A leucine on a helix of the target, hydrogenase expression/formation protein HoxL from Cupriavidus necator, lay at the centre of the site, where side chains from the first and third helices of a 92-residue minibinder converged.

Target sequence: MCIGIPMQVMAIEPGYAVCAGRGERRRVSSALVGDCQQGDWLLVFLDSARERIDALRAHEIDATLDMLQAALLGLDASEAQPRFELPSAMAREDLAVLSNSRDSSSY

Starting binder sequence: SPKEHVLESLKEIVKFLVPPEDQEEAIEMIEEILEMIEREVEALGLSEEEAEEAFQLAFGFAYLVAAGKPPEETRRAVRRYLRRLRRRKAHQ

That residue, Leu68, belonged to a hydrophobic target surface that also took in Ile3, Leu65, Met67, Leu72 and Leu75. Every structure and binding outcome described here was predicted by computation, and none was measured. Each variant was made by mutating the running best, which at first was the starting binder.

## Variant 1: Ala66Met

Ala66, in the binder's third helix, rested against target Ile3. In this binder, Ala66Met did not appreciably alter predicted binding, and it was not kept. The methionine still met only Ile3, so its extra length apparently found little use in this setting.

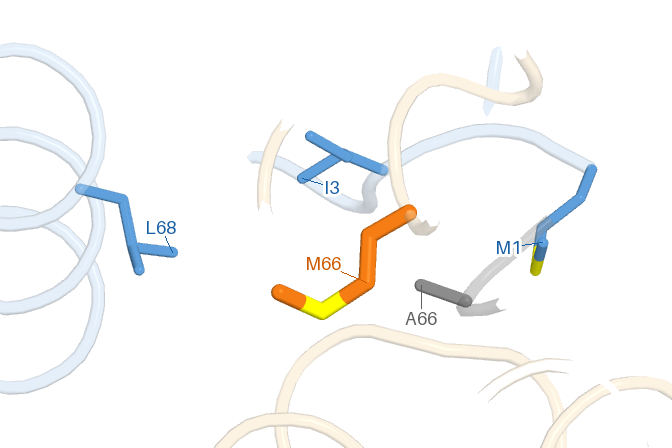
Ala66Met is shown with target Met1, Ile3 and Leu68, with the old side chain gray, the new one orange and target residues blue. Here and below, any dashes link polar atoms that lie close in one sampled model; the description keeps to bonds found in a majority of the models.

## Variant 2: Pro20Gln

Pro20, in the binder's second helix, only grazed target Arg50. With Pro20Gln, the binder was expected to bind worse, and the mutation was dropped. The variant could not be placed reliably on the target. Proline restricts the backbone, so its contribution may have been to local shape.

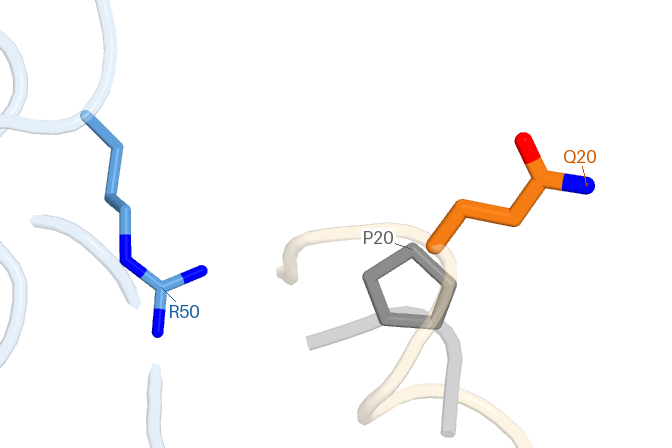
Pro20Gln is shown beside target Arg50.

## Variant 3: Pro20Glu

Pro20Glu put a negative charge at the same position near target Arg50. Of the two, the running best and this variant, the better predicted binder was the running best. Again no dependable arrangement emerged. The similar results with neutral and charged replacements suggested that losing proline was the problem.

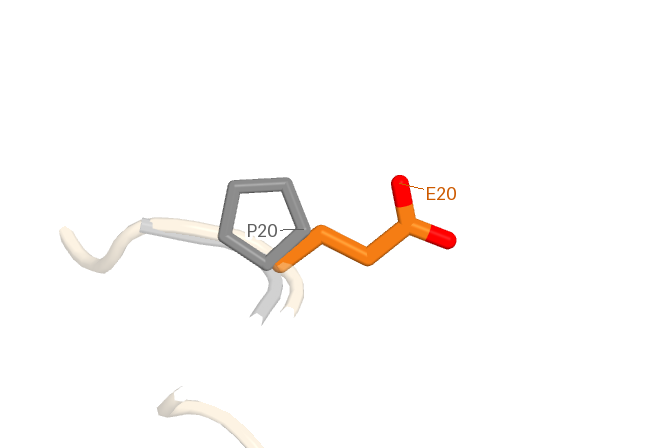
Pro20Glu is shown with the old binder laid onto the new pose and no target residue near enough to draw.

## Variant 4: Phe59Asn

Phe59, in the binder's third helix, lay against target Met67 and Leu68. With Phe59Asn, predicted binding fell sharply, and phenylalanine was retained. The binder's placement became uncertain, probably because a small polar amide could not replace an aromatic ring over the hydrophobic centre of the site.

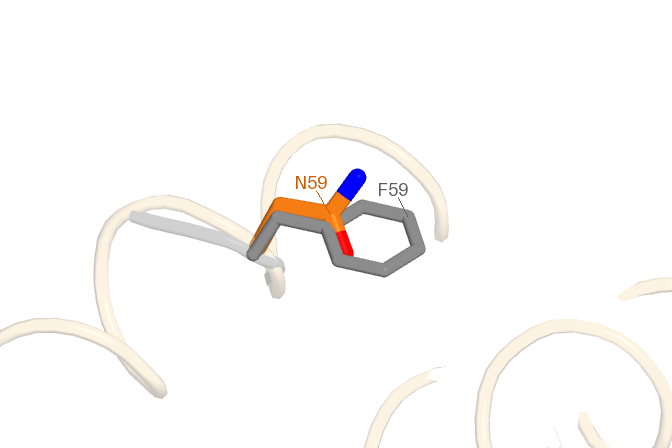
Phe59Asn is shown with the old binder superimposed on the new pose and no target residue within drawing range.

## Variant 5: Phe16Met

Phe16, in the binder's first helix, contacted target Arg57, Ile61 and Thr64. Phe16Met greatly reinforced the modelled interaction, and the variant became the running best. Methionine touched the same residues, so the partners alone did not explain the gain. A slender, flexible chain may have fitted this helical face more comfortably than a rigid ring.

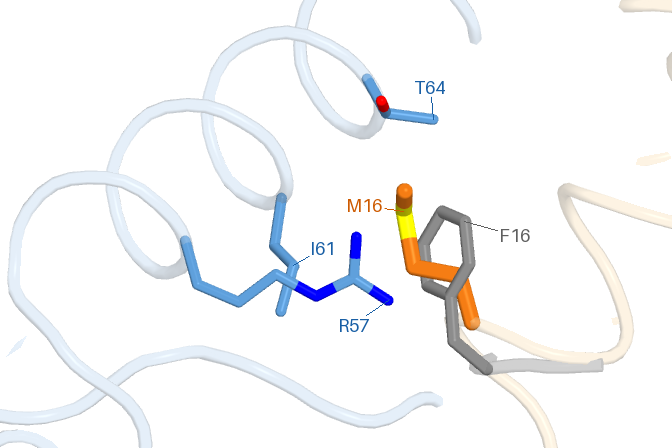
Phe16Met is shown against target Arg57, Ile61 and Thr64.

## Variant 6: Val18Met and Pro19Leu

In the loop after the binder's first helix, Val18 brushed target Phe45 and Pro19 rested on it. Together, Val18Met and Pro19Leu slightly boosted predicted binding, and both were carried forward. The binder shifted, with Met18 reaching target Met1 and Leu19 covering target Phe45 and Arg50. Broader nonpolar contact was a plausible cause, though neither mutation could be credited alone.

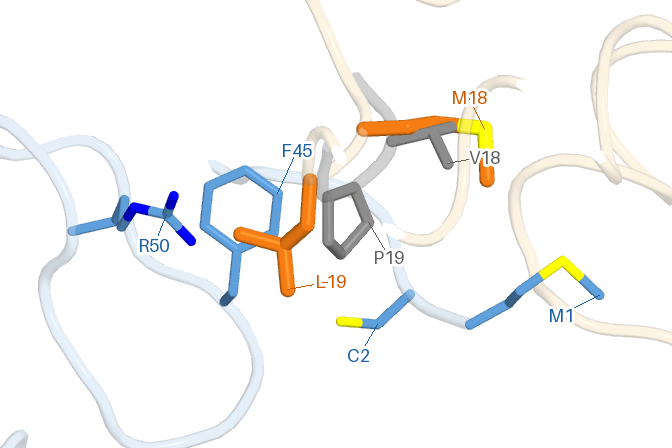
Val18Met and Pro19Leu are shown with target Met1, Cys2, Phe45 and Arg50, the old binder overlaid on the new pose.

## Variant 7: Met16Phe and Lys69Tyr

Binder Met16 lay on target Arg57, Ile61 and Thr64, while Lys69, in a binder loop, had no steady partner. With Met16Phe and Lys69Tyr, the binder was expected to bind far worse, and the pair was discarded. The tyrosine reached target Met90 and Leu95, but the binder moved and its Phe59 left target Met67. The restored ring, which traded target Arg57 for Glu60, was the likelier cause, given the earlier result at that position.

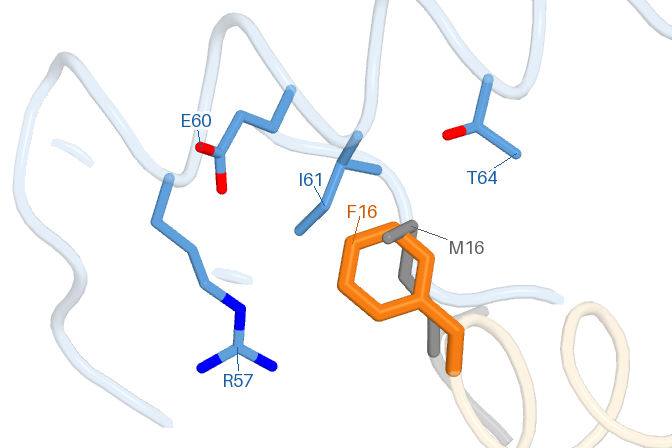
Met16Phe is shown with target Arg57, Glu60, Ile61 and Thor64.

## Variant 8: Leu19Glu and Leu57Trp

Binder Leu19 covered target Phe45 and Arg50, and Leu57, in the binder's third helix, met target Leu75. Between the running best and the variant with Leu19Glu and Leu57Trp, the predictions strongly preferred the running best. The glutamate formed a salt bridge with Arg50, and the tryptophan spread over target Gly74, Leu75, Leu86 and Pro87. However, the binder shifted, separating its Phe59 from target Met67 and its Tyr63 from target Ile3. Peripheral gains may have come at the expense of central packing.

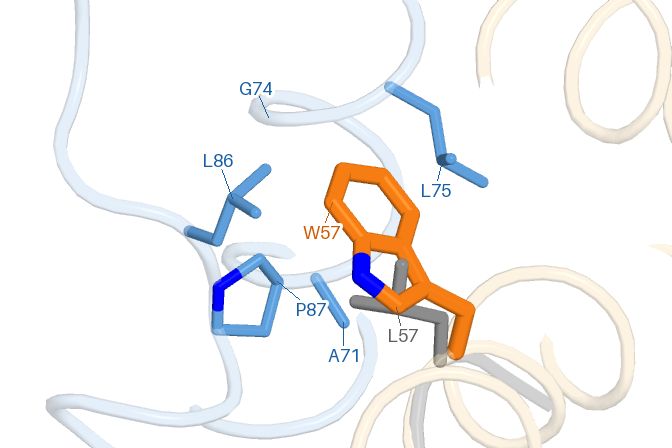
Leu57Trp is shown with target Gly74, Leu75, Leu86 and Pro87, the old binder overlaid on the new pose.

## Variant 9: Ala77Phe

Ala77, in the binder's fourth helix, made no lasting target contact. With Ala77Phe, predicted binding stayed about level, and alanine remained. The ring merely skimmed target Leu75 and Glu79, presumably burying too little surface to matter.

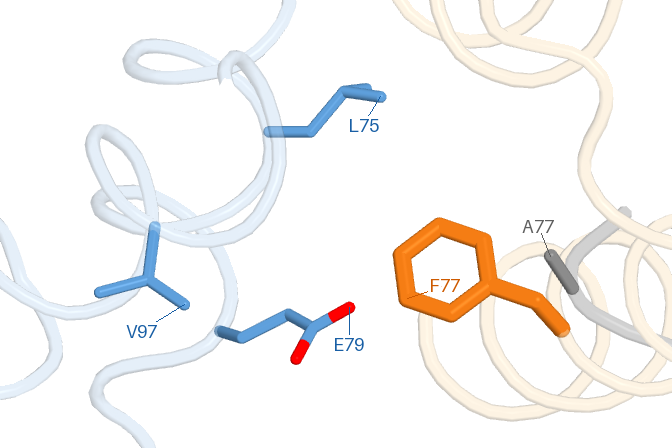
Ala77Phe is shown with target Leu75, Glu79 and Val97.

## Variant 10: Asp22Trp and Arg84His

Asp22, in the binder's second helix, touched target Met1. Arg84, in its fourth, hydrogen-bonded to the backbone of target Leu75 and formed a salt bridge with target Glu79. Asp22Trp with Arg84His severely undermined the modelled interaction, and neither was kept. Tryptophan stayed on Met1, while histidine touched target Glu79 and Ala80 but made neither polar link. Its shorter, mostly neutral side chain could explain the loss, although the tryptophan may have contributed.

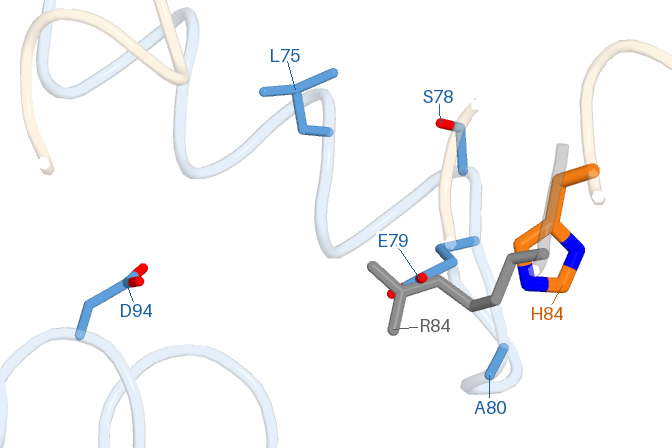
Arg84His is shown with target Leu75, Ser78, Glu79 and Ala80.

## Variant 11: Ala66Met

Binder Ala66 still rested on target Ile3, but the running best now carried Met16, Met18 and Leu19. In this binder, Ala66Met boosted predicted binding and was carried forward. The methionine now spanned target Ile3 and Leu68. Since the same mutation had been neutral before, the intervening changes may have brought the central leucine within its reach.

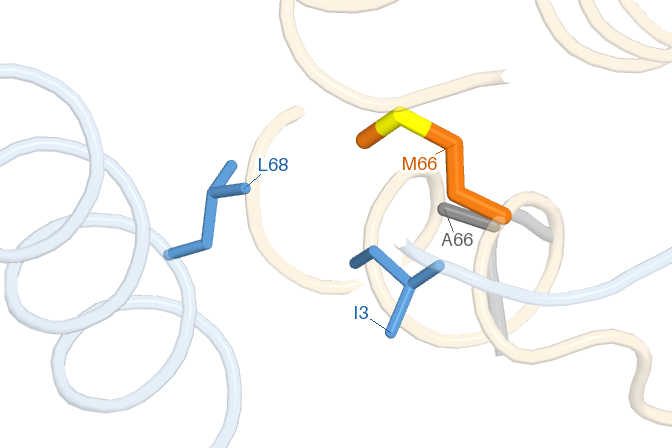
Ala66Met is shown with target Ile3 and Leu68.

## Variant 12: Lys3Arg and Leu64Met

Lys3, in the binder's first helix, had no regular target partner, while Leu64, in its third, lay on target Leu72. With Lys3Arg and Leu64Met, the binder was expected to bind about equally well, and neither was adopted. Arginine likewise found no partner. Methionine kept Leu72 and added target Phe84, in what seemed an even exchange of hydrophobic side chains.

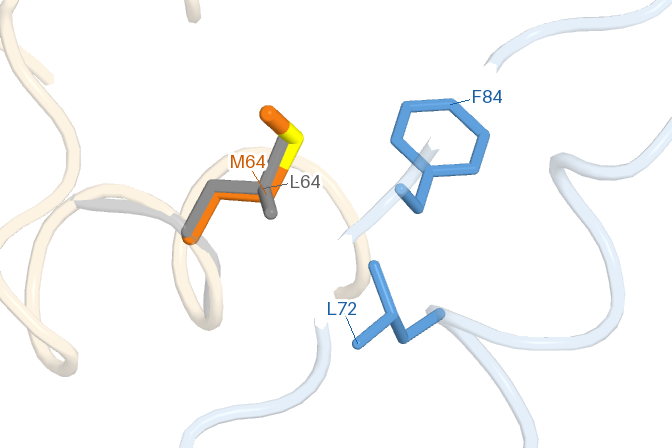
Leu64Met is shown with target Leu72 and Phe84, the old binder overlaid on the new pose.

## Variant 13: Leu17Trp and Arg84Asn

Leu17, in the binder's first helix, nestled against target Ile3 and Leu65 and shared a backbone hydrogen bond with target Gly4. Binder Arg84 now hydrogen-bonded to target Ser78 and touched target Glu79. Compared with the variant bearing Leu17Trp and Arg84Asn, the running best was by far the better predicted binder. The variant had no well-defined position on the target. Tryptophan may have crowded the backbone pairing, and asparagine may have lacked reach, but their effects could not be separated.

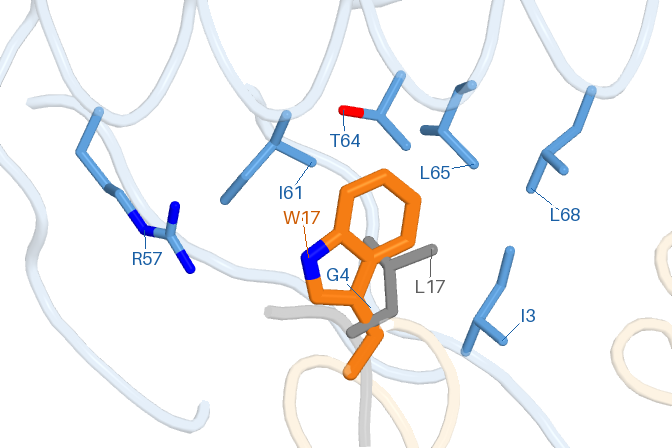
Leu17Trp is shown among target residues including Ile3, Gly4, Leu65 and Leu68.

## Variant 14: Arg88Tyr

Arg88, in the binder's fourth helix, hydrogen-bonded to the backbone of target Ser78. With Arg88Tyr, computed binding held roughly steady, and arginine stayed. The tyrosine lay against target Gln81 and Pro82, and this packing perhaps offset the lost bond.

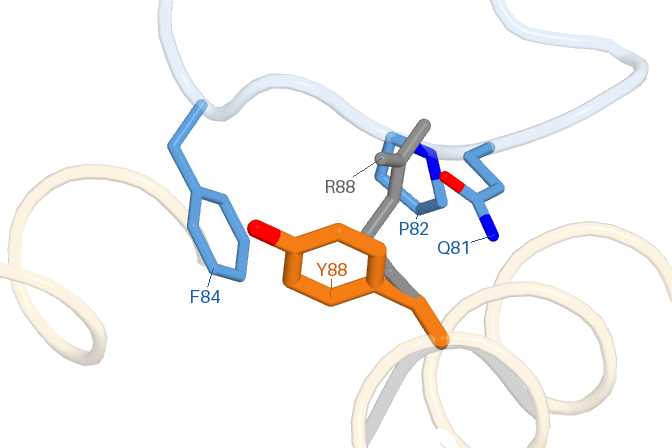
Arg88Tyr is shown with target Gln81, Pro82 and Phe84, the old binder overlaid on the new pose.

## Variant 15: Leu64Met

Leu64Met was next made alone, at the binder position facing target Leu72. It left the modelled interaction essentially undisturbed, and the running best stood. Methionine preserved the Leu72 contact, again suggesting that either nonpolar side chain sufficed.

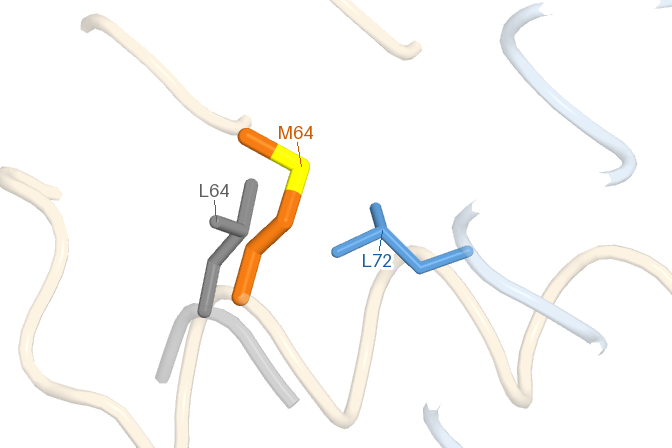
Leu64Met is shown beside target Leu72.

## Variant 16: Met16Asn

Binder Met16 by now touched target Arg57, Glu60, Ile61 and Thr64. Met16Asn slightly reduced predicted binding and was not kept. Asparagine made only glancing contact with Arg57 and Ile61. The mild penalty suggested that methionine's packing helped, but that much of its advantage over phenylalanine had come from removing the ring.

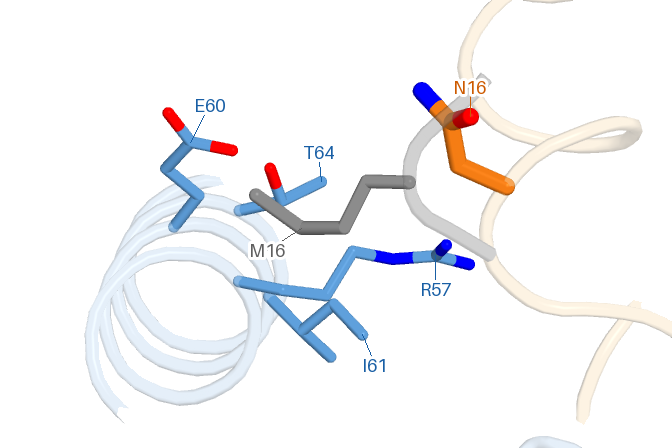
Met16Asn is shown with target Arg57, Glu60, Ile61 and Thr64.

## Variant 17: Asp22Phe and Leu57Asn

Binder Asp22 touched target Met1, and binder Leu57 touched target Leu75. With Asp22Phe and Leu57Asn, the binder was expected to bind worse, and both were dropped. Each new residue kept its predecessor's partner, so the contacts explained little. A polar amide may have suited Leu75 poorly, or an aromatic ring may have been awkward beside Met1.

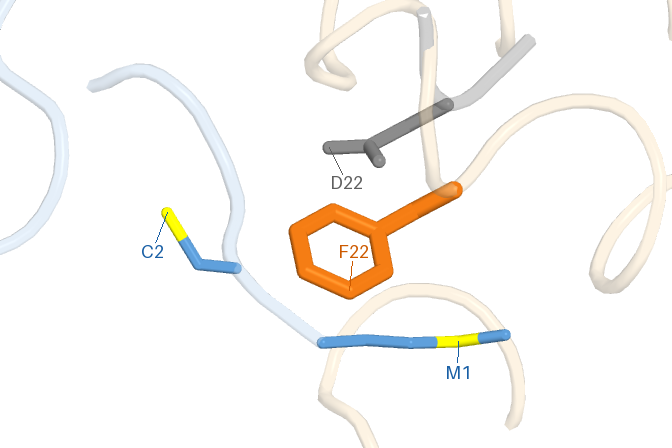
Asp22Phe is shown with target Met1 and Cys2.

## Variant 18: Ile13Asn

Ile13, in the binder's first helix, contacted target Thr64 and Leu68. Of the running best and the Ile13Asn variant, neither was clearly the better predicted binder, so isoleucine remained. Asparagine kept Thr64 but lost Leu68, a loss perhaps tolerated because the binder's third helix still covered that leucine.

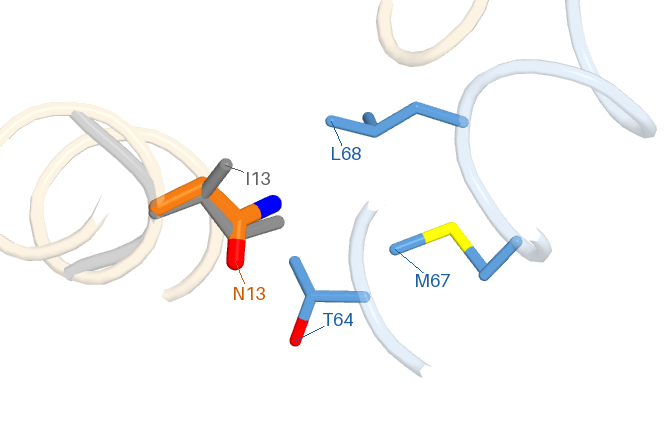
Ile13Asn is shown with target Thr64, Met67 and Leu68, the old binder overlaid on the new pose.

## The final design and the site's preferences

The best design overall was variant 11, which carried Phe16Met, Val18Met, Pro19Leu and Ala66Met. It was predicted to bind far better than the starting binder, through a confidently modelled interface.

Final binder sequence: SPKEHVLESLKEIVKMLMLPEDQEEAIEMIEEILEMIEREVEALGLSEEEAEEAFQLAFGFAYLVMAGKPPEETRRAVRRYLRRLRRRKAHQ

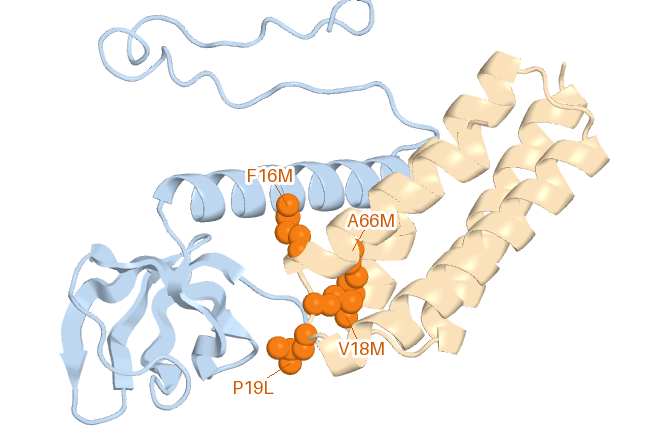
The whole final complex is shown with the target pale blue, the binder pale orange and the side chains that differ from the start as orange spheres.

The predictions favored a hydrophobic binder face over target Ile3, Met67, Leu68 and Leu72, supplied by Leu17, Phe59, Tyr63, Leu64 and Met66, with binder Leu57, Phe61 and Tyr81 around target Leu75. At binder position 16 they preferred flexible methionine, slightly over asparagine and greatly over phenylalanine. Methionine at 66 helped only in the later background, where it reached target Leu68. At the edges, they favored binder Met18 and Leu19 as a pair against target Met1, Phe45 and Arg50, along with proline at 20 and probably arginine at 84, near target Ser78 and Glu79.

The predictions argued against a small polar residue at binder position 59, a phenyl ring at 16 and the loss of Pro20. Less certainly, since these came in pairs, they disfavored tryptophan at 17, glutamate at 19, aromatics at 22, tryptophan or asparagine at 57 and shorter residues at 84. Binder positions 3, 13, 64, 77 and 88 tolerated the mutations tried, and extra contacts with the target's C-terminal stretch brought no evident gain in predicted binding.